A phenylalanine on one helix was the most distinctive residue of the site examined here. The target was an ABM domain-containing protein from Lacticaseibacillus, possibly a single domain of it, and the binder was a 114-residue nanobody, numbered sequentially along its chain. All structures and binding changes were computed predictions, not measurements.

Target sequence: MTQRVQIVLGSKRFLKRFFKEYQTPLLFMKPLTKGANYGLLDVEAKVPFVAPMAYDTLAMDGSIENRGYIQLAYYHLTEDEVPVFTDQFKTLLKQRDQLQGNLALGLFVKDDKARDYLVLSQWERTLDVFASKSTPLWKPINKFMERAAKGQGYHDANYQIISPDDEDNDEKDD

Starting binder: QVQLVESGGGLVQAGGSLRLSCAASGSIFKFYDVGWYRQAPGKQRELVAAISSDGETAYADSVKGRFTLSRDNAKNTVYLQMNSLKPEDTAVYYCNVGSGSHYWGQGTQVTVSS

Computed backbone of the complex, before any changes:
């Protein structure tokens, strides 16, 4: 495994203090859904979080940048689905240059033996997320979303990458 | 499987308003993101607005501030409120889900006269 990522969710206030404590490059994620938790994304997996959501990289293209928008899409897959999903994701990854506005795209697996997979995608604009996932290129992946959703094994979360110092006024709007 | 039916189009004068509806079937509608597309004659279909399963919206620059997207999961319906319509908004409007499904309906014609 060449890369591992860690995710921690929490209040803006708590994550802001934690963000300032470490020198590792962390991305500060503001949820697009009101009232949802903020996030820290540790792309180098160097911060010694006590109980992070930690994922090992299976395939990735592009570099995670400190800007734009991130979707974290979580799939609980059946044993038979894992090899098919992985192969179809790698095929999509080879066509990443056809995904308008995409900055990075990766498949990760949680180290919990429960077949929990993360698709991380990063985009220039919010509309690019929907537009790309609505094309035929994404169709092989979306059938797994549809199956997993029926069993409550799918969810996603959408974030804007921010600087926490620039967002001090957002607390008044919540 | 989700089946989507568009309605609410018509002929309207520039500056007018229309509300389009996208009615869906299927027990998992609430998990889908939904997008509105439009296609003018001889042009490619373009995405103009999208709404997530949680109600978060995004718009193309050409319609931002004039179009408003909303959803009612109890009725399995998404609405596109189009205000301040311009002749360049003339197109067939379609809705579709953000899961890669390609089941395009007949669409609903919107014609904006000068």
């Amino acid at each position: 495994m060449t890369q591992r990522v860690q995710i921690v969710l929490g209040s803006k206030r708590f994550l802001k203090r934690f963000f300032k404590e470490y020198q590792t490059p962390l991305l500060f994620m503001k949820p697009l859904t009101k009232g949802a938790n903020y996030g820290l994304l540790d792309v180098e997996a160097k911060v010694p979080f006590v109980a992070p959501m930690a994922y090992d990289t299976l395939a990735m293209d592009g570099s995670i940048e400190n800007r734009g928008y991130i979707q974290l899409a979580y799939y609980h897959l059946t044993e038979d689905e894992v090899p098919v999903f992985t192969d179809q994701f790698k095929t999509l990854l080879k066509q990443r240059d056809q995904l308008q506005g995409n900055l990075a795209l990766g498949l990760f697996v949680k180290d919990d033996k429960a077949r929990d997979y993360l698709v991380l995608s990063q985009w220039e604009r919010t509309l690019d997320v929907f537009a790309s996932k609505s094309t035929p290129l994404w169709k092989p992946i979306n059938k797994f979303m549809e199956r997993a959703a029926k069993g409550q094994g799918y969810h996603d979360a959408n974030y804007q990458i921010i600087s926490p110092d620039d967002e001090d006024n957002d607390e008044k709007d919540d | 499987q989700v089946q989507l039916v568009e309605s609410g189009g018509g002929l309207v004068q520039a500056g007018g308003s229309l509300r389009l509806s996208c009615a869906a079937s299927g027990s998992i509608f609430k998990f889908y993101d939904v997008g509105w597309y439009r296609q003018a004659p001889g042009k490619q279909r373009e995405l103009v607005a999208a709404i997530s399963s949680d109600g978060e919206t995004a718009y193309a620059d050409s319609v931002k501030g004039r179009f408003t997207l909303s959803r009612d999961n109890a009725k399995n319906t998404v609405y596109l409120q189009m205000n301040s319509l311009k002749p360049e908004d003339t197109a067939v409007y379609y809705c579709n889900v953000g899961s890669g499904s390609h089941y395009w309906g007949q669409g609903t014609q919107v014609t904006v006269s000068s």

Each variant was made from, and compared with, the best design up to that point, called the parent sequence.

When introduced into CDR3, G to K at position 98 was predicted to impair binding. Neither this variant nor the starting binder could be placed reliably on the target, so no contact explained the difference.

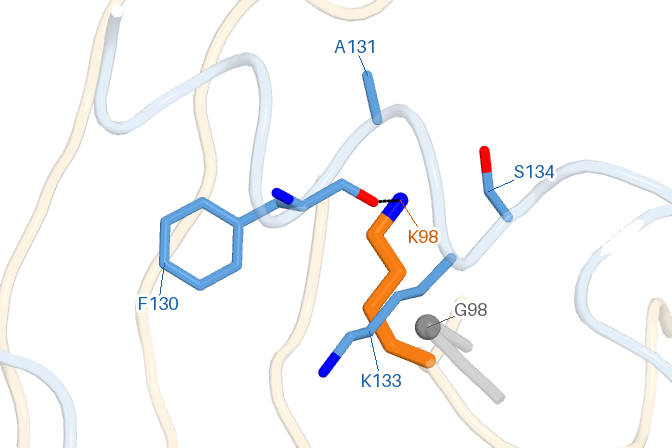
G to K at position 98 near target F130, A131, K133 and S134, with the old side chain gray, the new one orange and target residues blue. Here and below, any dashes link polar atoms that lie close in one sampled model; the discussion ignores those that don't recur across predictions.

For G to N at position 35, in CDR1, the likely result was much better binding. The binder now had a defined pose, in which N35 grazed target F130 and S134. Such light contact hardly explained the gain, and the asparagine may have helped by shaping the binding face. This became the parent sequence.

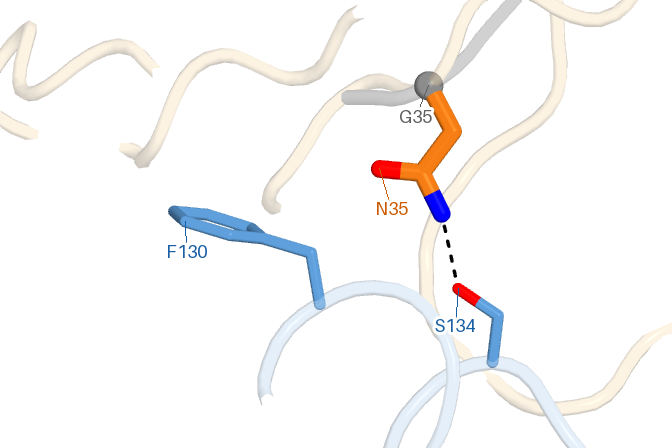
G to N at position 35, with target F130 and S134.

D to R at position 54, in CDR2, probably made a better binder and was kept. The aspartate had only brushed target T33 and D156, whereas the arginine hydrogen-bonded to the D156 backbone. Replacing a negative charge near an acidic residue with a long, positive donor plausibly helped.

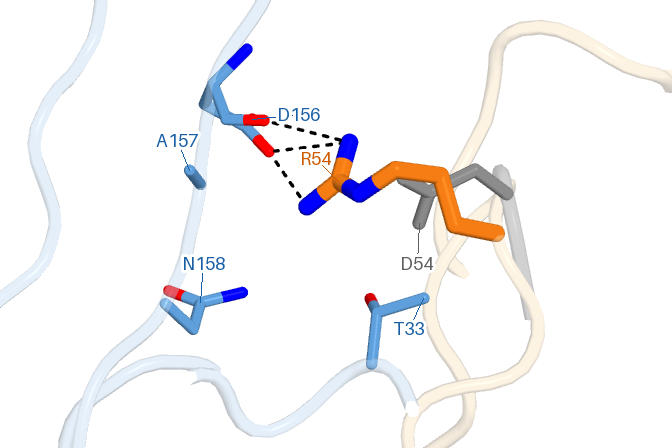
D to R at position 54, with target T33, D156, A157 and N158.

With D to Y at position 33 in CDR1, plus I to M at 51 and S to K at 52 in CDR2, modelled binding was greatly impaired. All three positions stayed near target F130. Y33 added hydrogen bonds to target Q71 and D156 and packing against K133 and M145, while K52 formed a salt bridge with D156. However, the pose shifted, separating binder Y32 from target E146 and breaking the backbone hydrogen bond between binder G98 and target S134. The larger side chains may have displaced the binder, though no single swap could be blamed.

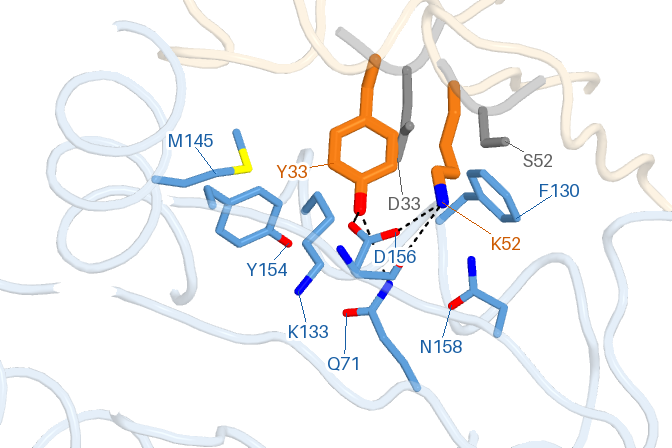
D to Y at position 33 and S to K at 52, with target residues including Q71, F130, K133, M145 and D156.

N to V at position 35 was evaluated, and the prediction was unfavorable. In the parent sequence, N35 now hydrogen-bonded to target S134. Valine, which has no polar side-chain group, rested against target A131 instead. Binder D33 also left target F130 and binder G98 lost its bond to S134, losses that new bonds from CDR2 to target T33 apparently did not offset.

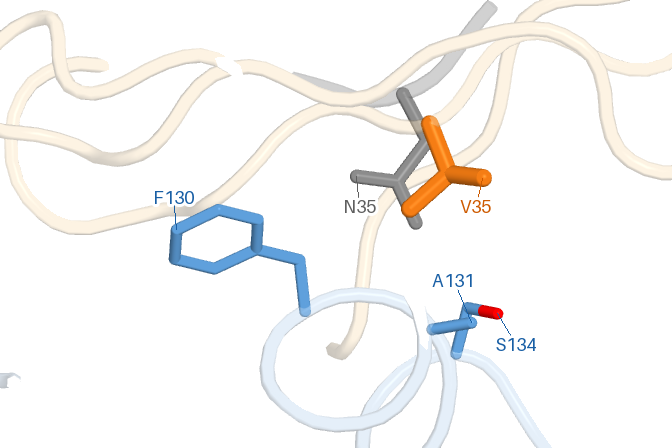
N to V at position 35, with target F130, A131 and S134.

After N to D at position 35, T to V at 57 in CDR2 and G to K at 98, the binder showed a large loss in predicted affinity. D35 kept the hydrogen bond to target S134, and position 57 still only skimmed target T126. K98 lay against target K133 in place of the glycine's backbone bond to S134, and binder Y32 lost target E146. Lysine had also fared poorly here alone, but its share of this loss was not isolated.

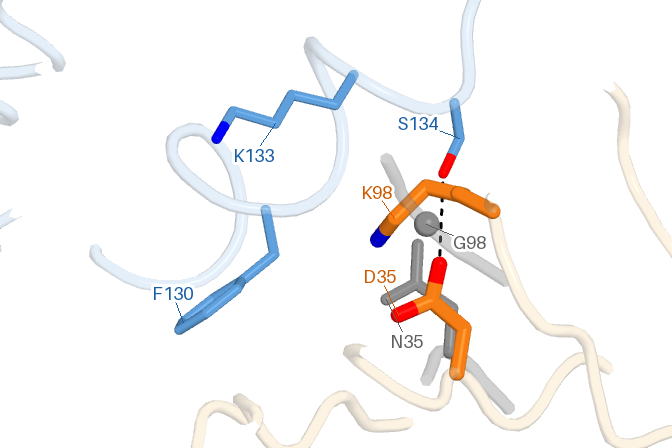
G to K at position 98 and N to D at 35, with target F130, K133 and S134.

Introduced into CDR3, H to L at position 102 had essentially no effect on predicted binding. Packing against target T135 gave way to a faint contact with K139, suggesting that the histidine contributed little. The parent sequence stayed unchanged.

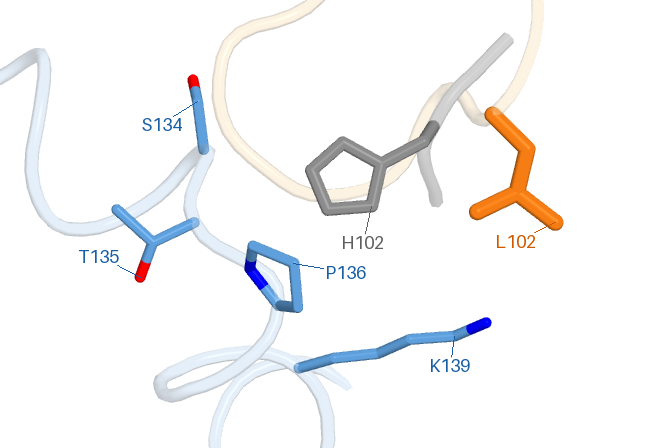
H to L at position 102, with target S134, T135, P136 and K139.

For N to G at position 35, R to G at 54 and S to T at 99 in CDR3, the likely result was much worse binding. The glycines gave up hydrogen bonds to target S134 and the D156 backbone, while T99, like the serine, touched the target only lightly. Binder Y37 and L47 replaced S52 and A58 against target F130. Removing two previously helpful side chains was the most plausible cause.

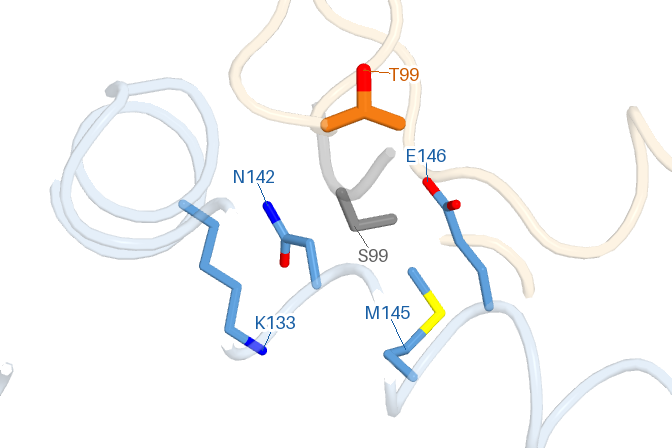
S to T at position 99, with target K133, N142, M145 and E146.

E to D at position 56, in CDR2, probably made a better binder and was carried forward. The aspartate retained packing against target L32 and hydrogen bonds to T33 and N158, and added one to the T33 backbone. Framework residue L47 of the binder also gained contact with target F130. The shorter side chain seemed to fit this polar patch more closely.

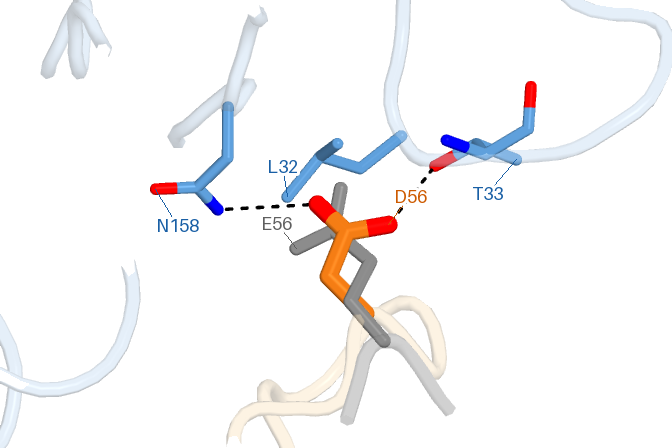
E to D at position 56, with target L32, T33 and N158.

With N to G at position 35 alone, modelled binding was greatly impaired. In this parent sequence the asparagine merely grazed target F130 and S134, and glycine made no lasting contact. So small a change in contact again suggested a structural role, perhaps because flexible glycine supported the binding face poorly.

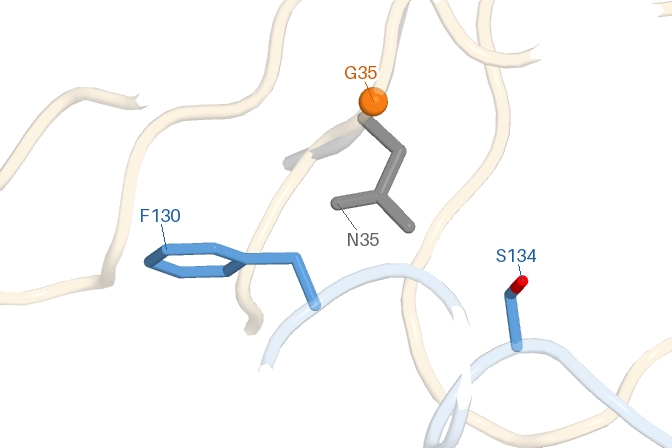
N to G at position 35, with target F130 and S134.

N to G at position 35 was evaluated together with S to L at 101 and H to E at 102, both in CDR3, and the prediction was strongly unfavorable. E102 gained a salt bridge with target K139, and position 101 moved from brushing target E146 to brushing S134. G35 lost touch with the target, and binder S99 lost its backbone bond to target N142. The glycine alone could account for a loss this large, leaving the other swaps unresolved.

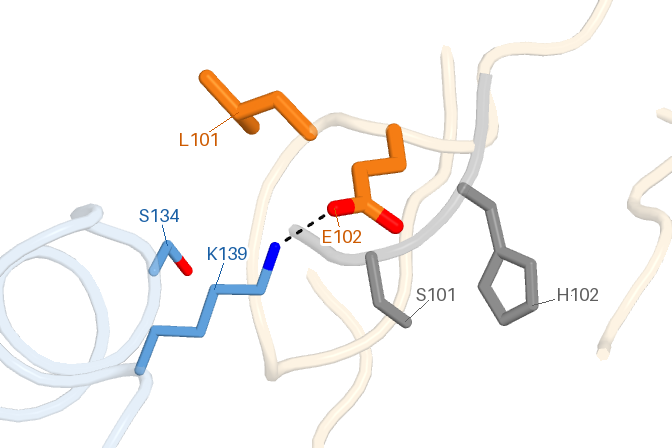
S to L at position 101 and H to E at 102, with target S134 and K139 and the old binder overlaid on the new pose.

After I to Y at position 51, predicted affinity fell sharply. Isoleucine had lightly touched target F130, whereas tyrosine made no consistent target contact. Binder N35 and G100 even gained hydrogen bonds to target S134 and K133, respectively, so the contacts did not explain the result. The ring may have fitted poorly within the nanobody itself.

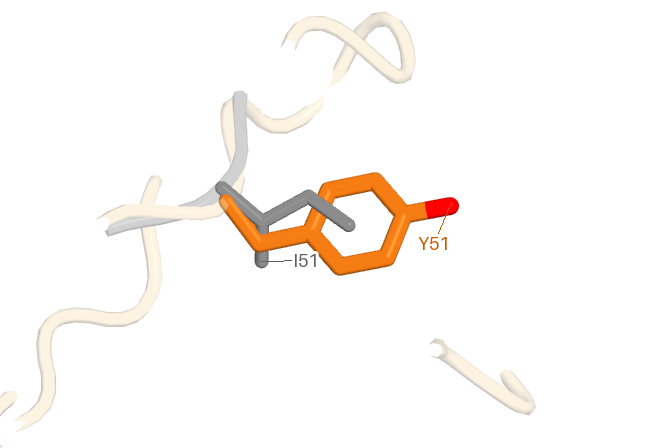
I to Y at position 51, with no target residue close enough to be drawn.

When introduced into this binder, D to L at position 56 was predicted to impair binding. Leucine packed against target L32, F130 and N158 but could not reproduce the hydrogen bonds to T33 and N158. Binder R54 also lost its bond to target D156. Polar contacts appeared to matter more here than hydrophobic ones.

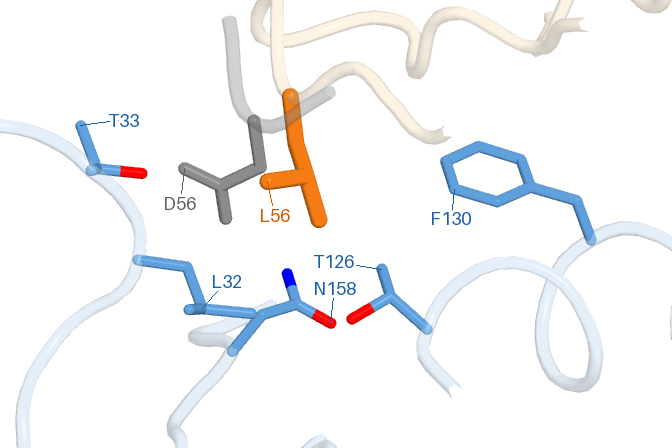
D to L at position 56, with target L32, T33, T126, F130 and N158.

For N to G at position 35, D to E at 56 and S to A at 99, the likely result was much worse binding. G35 again made no lasting contact, and A99 lost the serine's hydrogen bonds to target N142 and E146. E56 kept the bonds to target T33 and N158 but approached the like charge of D156, with which binder R54 gained a salt bridge. The swaps at 35 and 56 both reversed earlier gains, so the alanine's effect remained unclear.

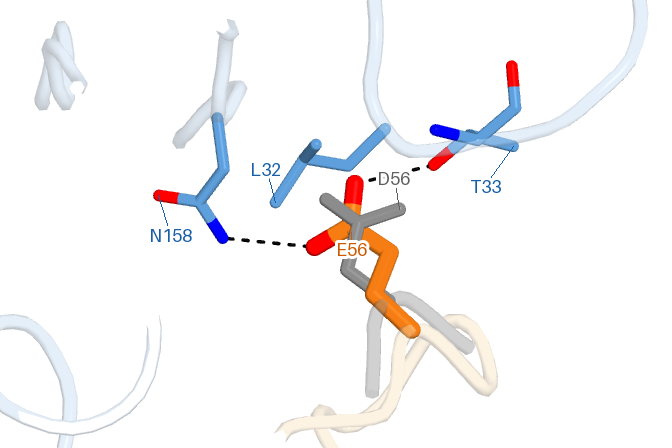
D to E at position 56, with target L32, T33 and N158.

I to F at position 51, R to L at 54 and S to G at 99 probably made a far worse binder. No reliable pose remained. The swaps removed side chains from positions that had bonded to target D156, N142 and E146 and put another ring at 51, but their effects could not be separated.

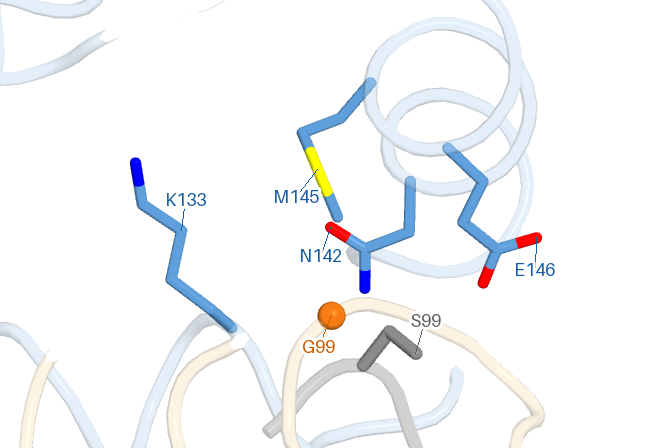
S to G at position 99, with target K133, N142, M145 and E146.

With F to I at position 31 in CDR1, plus S to T at 99 and G to Y at 100 in CDR3, modelled binding improved, and all three swaps were kept. I31 still packed against target A149, and T99 stayed on target N142 without the serine's hydrogen bonds. Where glycine had only grazed target S134, Y100 covered S134, T135 and P136. Binder Y32 gained a hydrogen bond to target E146, while R54 traded its D156 bond for packing on target H155. Binder Y37 lost its bond to target S134, and L47 left F130. The added aromatic surface was a plausible source of the gain, although no variant isolated it.

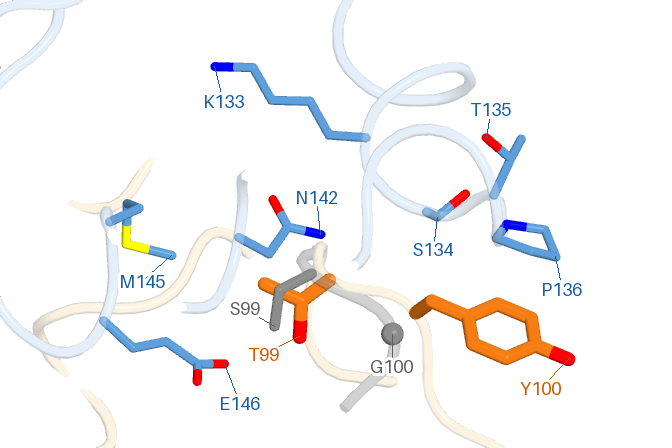
S to T at position 99 and G to Y at 100, with target residues including S134, T135, P136, N142 and E146.

This was the best design overall, with a confidently modelled interface and far better predicted binding than the start. It carried I31, N35, R54, D56, T99 and Y100.

Final binder: QVQLVESGGGLVQAGGSLRLSCAASGSIFKIYDVNWYRQAPGKQRELVAAISSRGDTAYADSVKGRFTLSRDNAKNTVYLQMNSLKPEDTAVYYCNVGTYSHYWGQGTQVTVSS

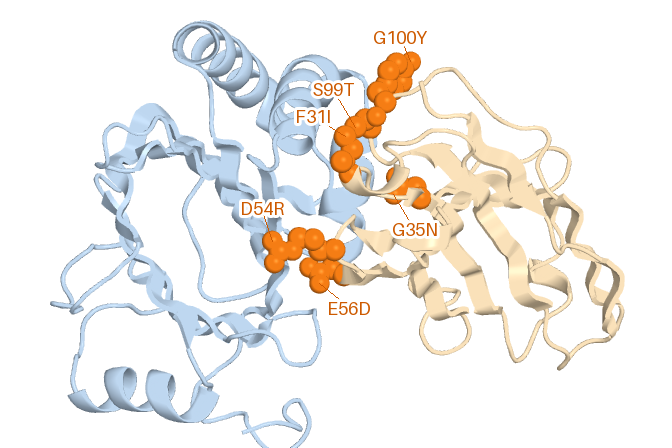
The final complex, with the target pale blue, the binder pale orange and side chains that differ from the start as orange spheres.

The predictions favored a binder that surrounded target F130 with small side chains, here D33, A50, S52 and A58, with L47 on the neighboring target L127 and A131. They preferred asparagine at binder position 35 to glycine or valine despite its sparse contact, a short hydrogen-bonding aspartate at 56 for target T33 and N158, and arginine over aspartate at 54, near target H155 and D156. Glycine at 98 suited a backbone bond to target S134. With less certain individual contributions, binder I31 lay on target A149, Y32 on E146, T99 on N142 and Y100 across S134 to P136. The predictions argued against glycine at 35, tyrosine at 51, leucine at 56 and lysine at 98, and against enlarging several side chains around target F130 at once, even when that added hydrogen bonds and a salt bridge.